Mutating a nanobody against a bacterial rhodanese-like domain protein

Target, a rhodanese-like domain-containing protein from candidate-phyla bacteria: MPHSRSKFTFMTPPQHLDSLDPETFFAWQHKLEGIVIDVRSPLETAQGTLTKDTLEFNLYDPLFTSKIKTLDPTKHYFLYCATGNRSKAAKQLMSALGCTFVVDLQGGIVRARSEGF

Starting binder, a 119-residue nanobody (VHH): QVQLVESGGGLVQAGGTLKLSCAASGSVLRVALMAWYRQAPGKQRELVASIKSNDIINYADSVKGRFTISKDNAENTLYLRMNSLKPEDTAVYYCKALVDVETGFESYWGQGTQVTVSS

A model of the two together, with the target as the first chain:
Amino acid sequence: MPHSRSKFTFMTPPQHLDSLDPETFFAWQHKLEGIVIDVRSPLETAQGTLTKDTLEFNLYDPLFTSKIKTLDPTKHYFLYCATGNRSKAAKQLMSALGCTFVVDLQGGIVRARSEGF
Amino acid sequence: QVQLVESGGGLVQAGGTLKLSCAASGSVLRVALMAWYRQAPGKQRELVASIKSNDIINYADSVKGRFTISKDNAENTLYLRMNSLKPEDTAVYYCKALVDVETGFESYWGQGTQVTVSS
């Protein structure tokens, strides 16, 4: 450690299929220019998404798989839902369909907003 | 390498106002986010407010409408103006900087400043 400085920790790069706390999710989404996907229902997304550029791919839409197959599989995908369960499932499906970097948000948008994200 | 020094804490009666300062020095050009956290005795440290390098601000629900985060880029100083203080706001308040480095991010913390709100 160099002399005299504030205490610090290092935030390591996320890996494919990681589940990320809100701070890590948003920091790396920005740094990697990751594509954000909200997998909630349209009723939920109508009340607001995390960013204006968020893609809205309802996990329970019969066309969900078709929509995933239109994506560039080499891009960085950052998934979320309300509380984390749906986005965890969507992450596994996107990986199975060929996406090489998919991560999800622990606790979903509910946790992120409660933590000031 | 970032140094953070908090000041402005103290004892105040409920309903009062305090303004906290966090002076940042060192390699401050790559700061992605600055934030205020607080930790009350026996509780986990919690986010109070954050400001990103693109000026997006977020607040914890418990402080919305009462606290205002701001920064002075010329002085590399982060502020927290706390109005309508309540006894539950009693805590040590910490400044945090998230610094974008080539291989990831480094989080830096100040030493903290005590805020005590009496009823």

Residues are numbered sequentially along each chain, not by an antibody scheme. All structures and all gains, losses and ties described here were computed, not measured.

The site comprised the target's N-terminal stretch from Arg5 to Pro13, a helical face from Glu23 to Lys31, and the C-terminal Glu115, Gly116 and Phe117. The binder's CDR3 ran along the N-terminal strand, with Phe105 and Ser107 making backbone hydrogen bonds to target Met11 and Thr9. Binder Leu47 and Asn58 lay against the target's C-terminus. The starting binder served as the first lead.

Thr103→Val changed a CDR3 residue that only grazed target Phe10, Pro13 and Trp28. In its presence, predicted binding appeared unaffected, and the mutation was not kept. Valine packed against target Phe10, and binder Asp100 added packing on target Lys31, but these contacts were apparently worth little.

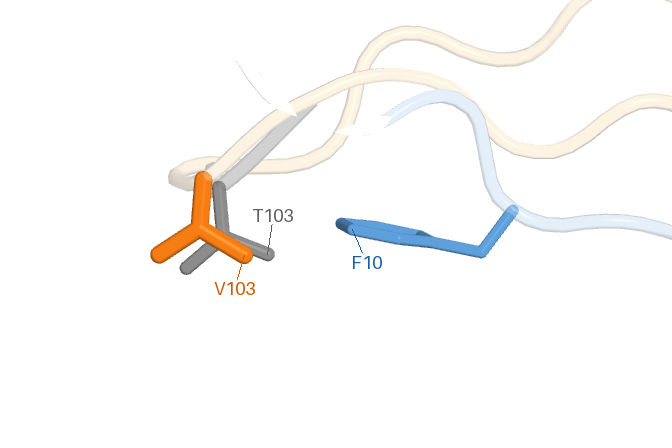
Thr103→Val beside target Phe10, with the old side chain gray, the new one orange and target residues blue. These views use one predicted model apiece and draw its polar contacts as dashes; the discussion ignores those that don't recur across predictions.

Lys96→Asn + Tyr108→Phe altered two CDR3 residues: the lysine formed a salt bridge with target Glu23, and the tyrosine rested on target Phe8. Relative to the current lead, computed binding deteriorated, and no reliable pose emerged. Losing the charge pair was a plausible cause, though the tyrosine hydroxyl disappeared at the same time.

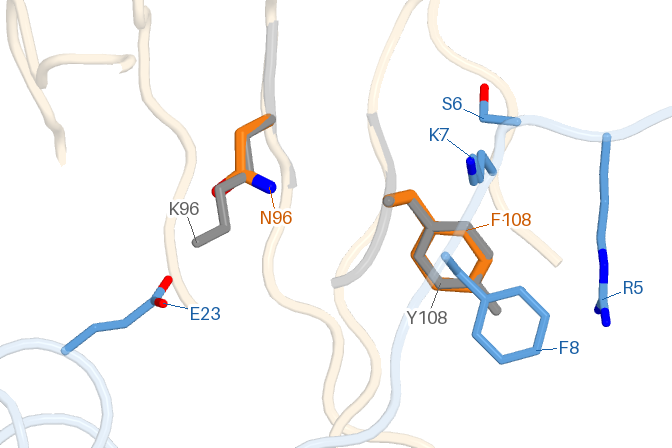
Lys96→Asn + Tyr108→Phe, overlaid on the earlier pose, with target Arg5 to Phe8 and Glu23.

Leu98→Ile rearranged a CDR3 side chain in light contact with target Met11, Glu23 and Ala27. Its effect on modelled binding was detrimental, and the complex could not be placed with confidence. Since both residues are equally large and nonpolar, shape may have mattered here.

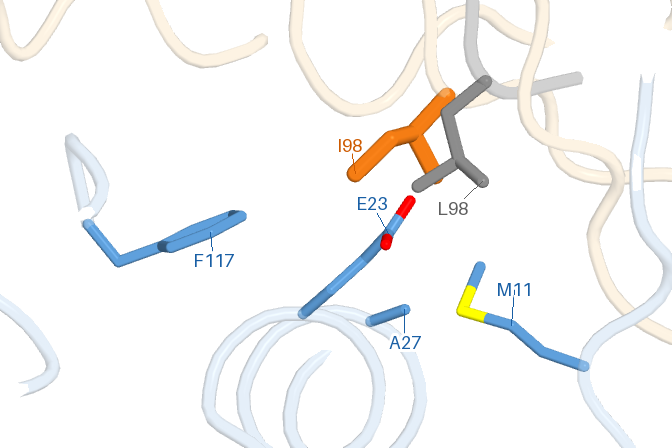
Leu98→Ile with target Met11, Glu23, Ala27 and Phe117.

Val101→Asp + Phe105→Tyr made CDR3 more polar. The valine backbone had hydrogen-bonded to target Lys31, while the phenylalanine packed among target Met11, Ala27, Trp28 and Lys31. With this pair engineered in, the binder was predicted to be a looser partner, with no dependable pose. Either new polar group could have been costly to bury.

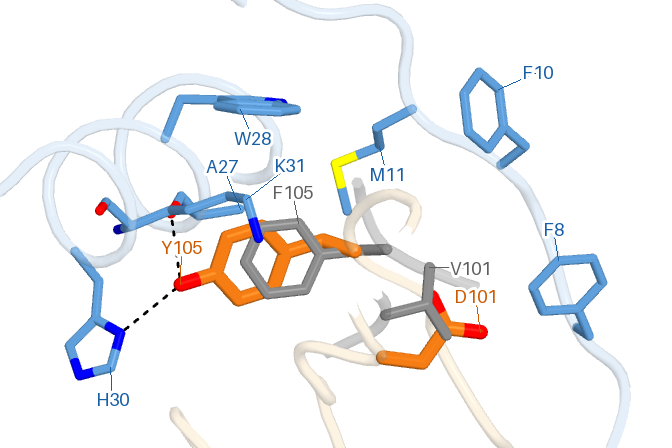
Val101→Asp + Phe105→Tyr with target Phe8, Phe10, Met11, Ala27, Trp28, His30 and Lys31.

Asp100→Trp replaced the CDR3 acid that paired with target Lys31. For this variant, predicted affinity fell, and the pose became uncertain. Tryptophan offers a broad surface but cannot form a salt bridge, which probably explained the decline.

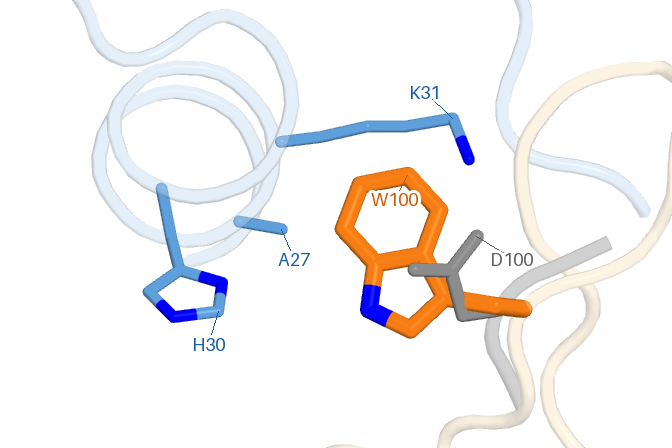
Asp100→Trp, overlaid on the earlier pose, near target Ala27, His30 and Lys31.

Leu98→Ser + Phe105→Leu shrank both the leucine near target Met11, Glu23 and Ala27 and the ring that reached target Trp28. Modelled with the target, the variant was seemingly a weaker binder and had no well-defined placement. Together the smaller side chains may have left the helical face poorly covered.

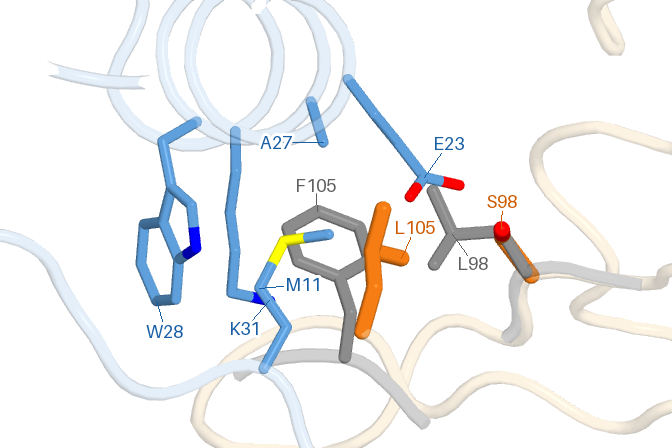
Leu98→Ser + Phe105→Leu, overlaid on the earlier pose, with target Met11, Glu23, Ala27, Trp28 and Lys31.

Leu98→Gln put an amide where leucine had brushed target Met11, Glu23 and Ala27. With it, computed binding appeared diminished, again without a trustworthy pose. Isoleucine and glutamine had now each fared poorly alone, suggesting that leucine's particular fit mattered, perhaps in supporting CDR3. Its sparse target contacts did not explain this sensitivity.

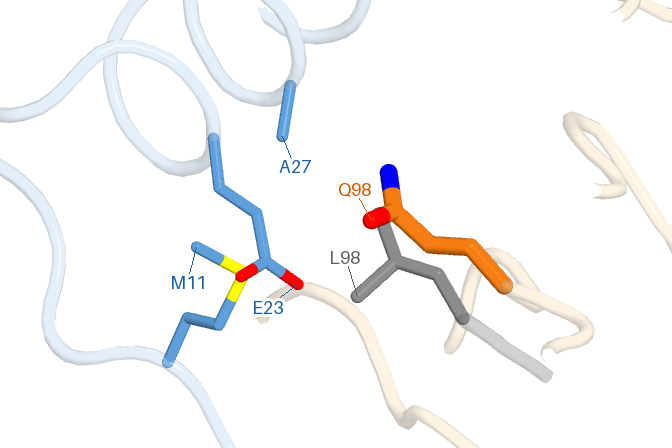
Leu98→Gln with target Met11, Glu23 and Ala27.

Glu106→Met + Tyr108→Arg changed two CDR3 residues lying on target Phe8, with the glutamate also reaching target Phe10. Predicted binding worsened against the current lead, and the binding geometry was unresolved. The pair removed an aromatic ring and added net positive charge near target Arg5 and Lys7, either of which might have hurt.

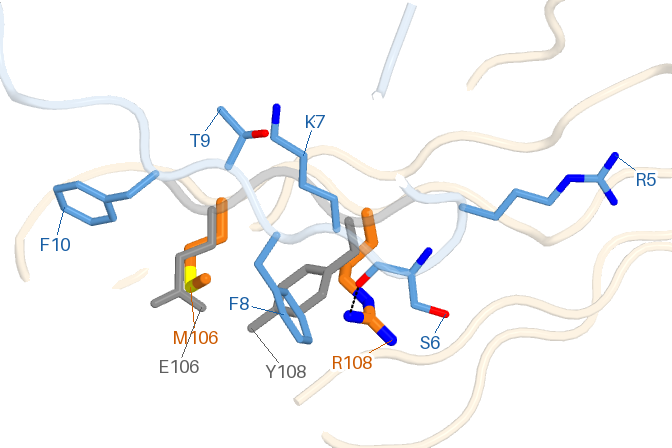
Glu106→Met + Tyr108→Arg beside target residues Arg5 to Phe10.

Leu33→Phe enlarged a CDR1 residue that had no persistent contact with the target. The effect on predicted binding was favorable, and this variant became the current lead. The ring packed against target Phe117, while binder Asn58 lost its contact with that residue. Phenylalanine apparently reached an aromatic surface that leucine could not cover.

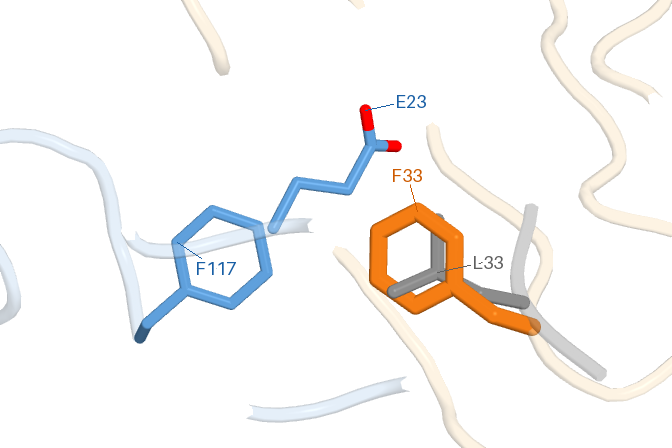
Leu33→Phe with target Glu23 and Phe117.

Phe105→Tyr, now alone on the Phe33 lead, added a hydroxyl to the ring nestled among target Met11, Ala27, Trp28 and Lys31. The target was expected to find this variant a looser partner. Tyrosine kept the backbone bond to target Met11 and gained a hydrogen bond to target His30, but lost the packing on target Trp28. Elsewhere, binder Phe33 and Leu98 gained contacts, while binder Asn58 lost its bond to the target Gly116 backbone. The hydroxyl probably shifted the ring from its best hydrophobic fit.

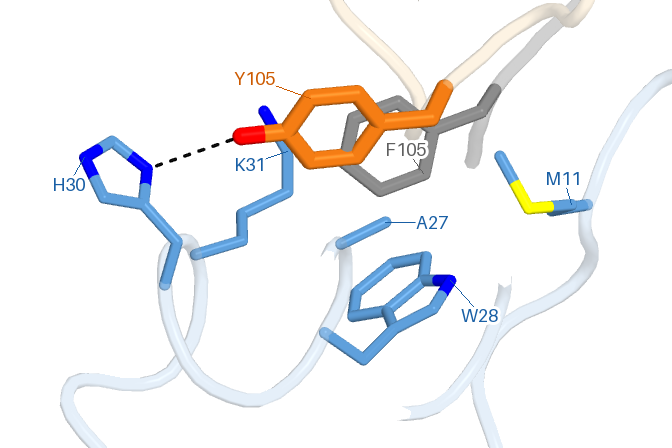
Phe105→Tyr with target Met11, Ala27, Trp28, His30 and Lys31.

Tyr108→Lys exchanged the ring resting on target Phe8 for a flexible, charged chain. Computed affinity dropped below that of the current lead. Lysine made no lasting target contact, and binder Val101 lost its backbone bond to target Lys31. Tyrosine's flat face likely suited the target's phenylalanine better.

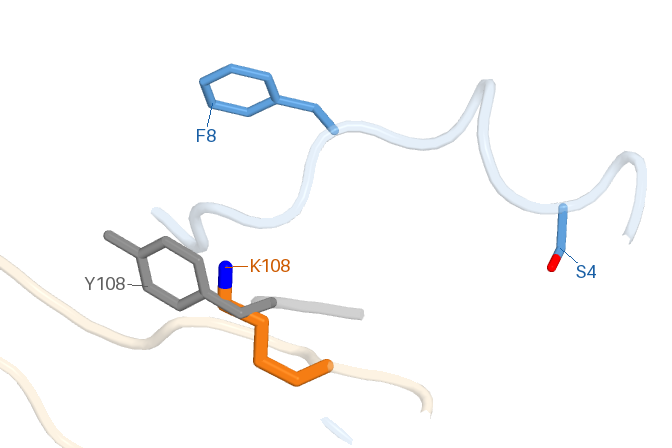
Tyr108→Lys near target Ser4 and Phe8.

Asp100→Leu substituted a nonpolar side chain of similar shape for the salt-bridge partner of target Lys31. In the model, this variant was seemingly a much weaker binder, with no credible pose. Taken with the tryptophan variant, this pointed to lost charge, more than added bulk, as the problem.

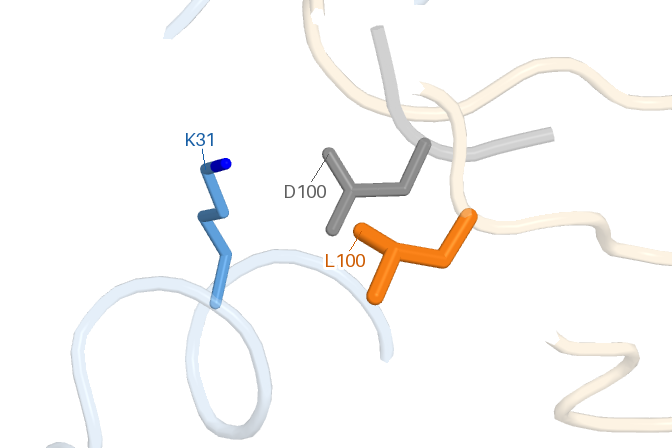
Asp100→Leu beside target Lys31.

Phe105→Asn + Glu106→Lys replaced the ring against the target helix and reversed the charge of its neighbor on target Phe8. In their presence, predicted binding appeared reduced. Asparagine retained the backbone bond to target Met11 and packing on Met11 and Ala27, but no longer reached target Trp28 or Lys31. Lysine lay on target Phe8 and Phe10. Binder Asp100 traded its salt bridge for a hydrogen bond to target His30, and CDR1 gained contacts with target Phe26 and His30. These additions seemingly could not offset the lost ring and charge pair, though neither mutation could be blamed alone.

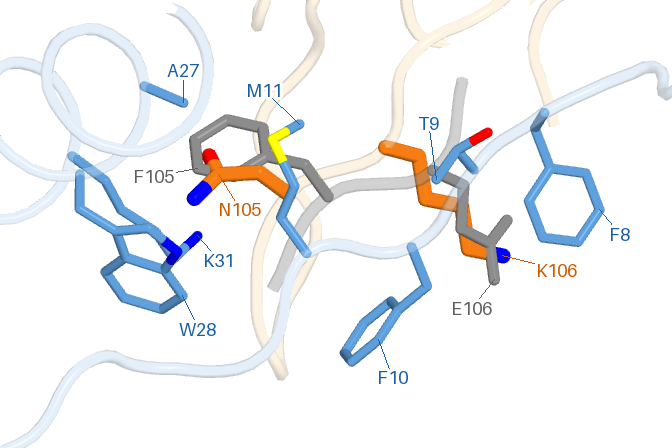
Phe105→Asn + Glu106→Lys with target Phe8 to Met11, Ala27, Trp28 and Lys31.

Lys52→Arg + Glu102→Gly altered a CDR2 residue skimming target Phe26 and a CDR3 residue skimming target Lys31. Modelled binding improved, and both mutations entered the current lead. Arginine packed on target Phe26, while glycine remained marginal to the interface. Binder Asn58 regained target Phe117, and binder Val101 exchanged its bond to target Lys31 for packing on target Phe10. Arginine's flat guanidinium suits aromatic surfaces and glycine may have eased the loop's turn, but their contributions were not separated.

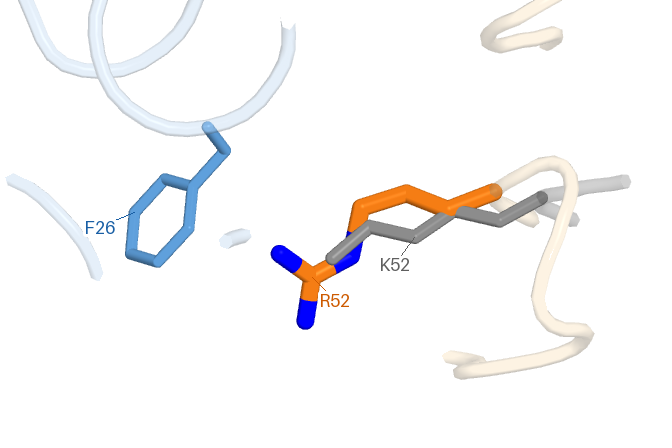
Lys52→Arg beside target Phe26.

Gly102→Leu restored a side chain at the position just touching target Lys31. The effect on computed binding was unfavorable. Leucine made no closer contact, while binder Arg52 lost target Phe26 and binder Val101 lost target Phe10. This fitted the idea that glycine allowed a useful loop shape.

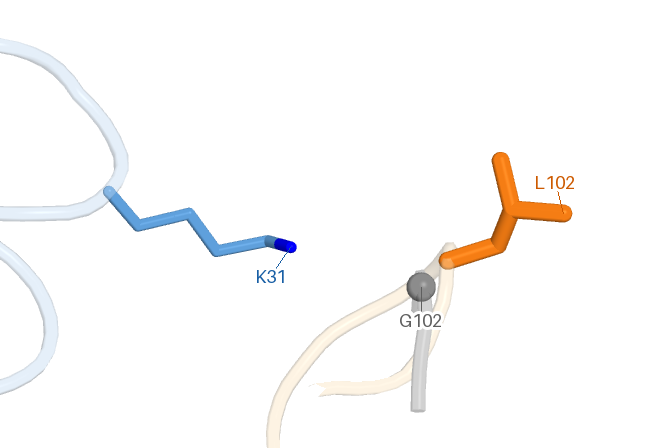
Gly102→Leu near target Lys31.

Ser50→Arg lengthened a CDR2 residue that hydrogen-bonded to the backbone of target Gly116. The variant was predicted to be a tighter partner and became the current lead. Arginine bonded to the backbones of target Glu115 and Gly116 and packed on target Phe117. Binder Phe33 spread onto target Glu23, Phe26 and Ala27, although binder Leu47 lost target Glu115 and binder Arg52 lost target Phe26. Arginine's reach and multiple hydrogen-bond donors probably suited the exposed carbonyls at the target's C-terminus.

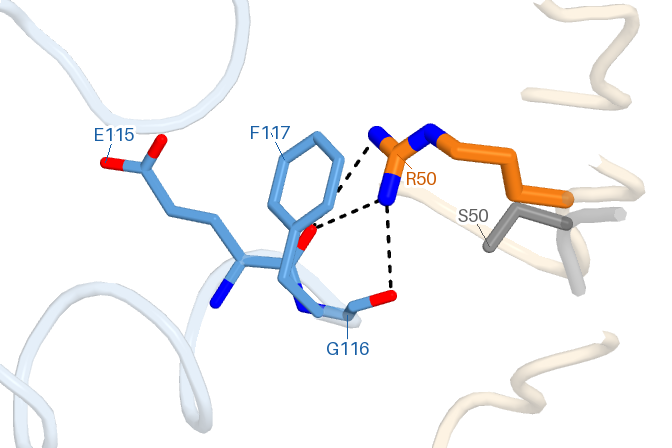
Ser50→Arg with target Glu115, Gly116 and Phe117.

The best design carried Leu33→Phe + Ser50→Arg + Lys52→Arg + Glu102→Gly. It was predicted to bind far better than the starting nanobody, with a confidently modelled interface in which binder Phe33, Arg50, Arg52 and Asn58 all met target Phe117.

Its sequence: QVQLVESGGGLVQAGGTLKLSCAASGSVLRVAFMAWYRQAPGKQRELVARIRSNDIINYADSVKGRFTISKDNAENTLYLRMNSLKPEDTAVYYCKALVDVGTGFESYWGQGTQVTVSS

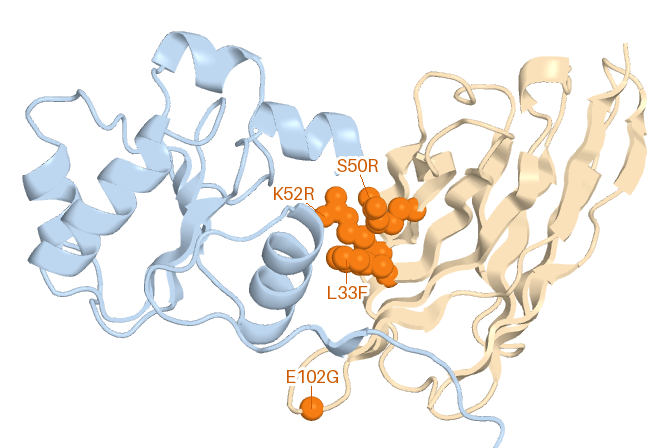
The whole final complex, with the target pale blue, the binder pale orange and side chains differing from the start as orange spheres.

Overall, the predictions favored keeping the CDR3 core and building toward the target's C-terminus. That core paired the backbones of binder residues 105 and 107 with target Met11 and Thr9, and used Phe105 against target Trp28, Tyr108 on target Phe8, leucine at 98 and an acid at 100 facing target Lys31. Binder Lys96, opposite target Glu23, also seemed worth keeping, though it was never changed alone. Gains came from an aromatic ring at binder position 33 and arginine at 50, both against target Phe117, and from arginine at 52 together with glycine at 102. The predictions disfavored nonpolar replacements for binder Asp100, isoleucine or glutamine at 98, lysine at 108, leucine at 102, and even one added hydroxyl on Phe105.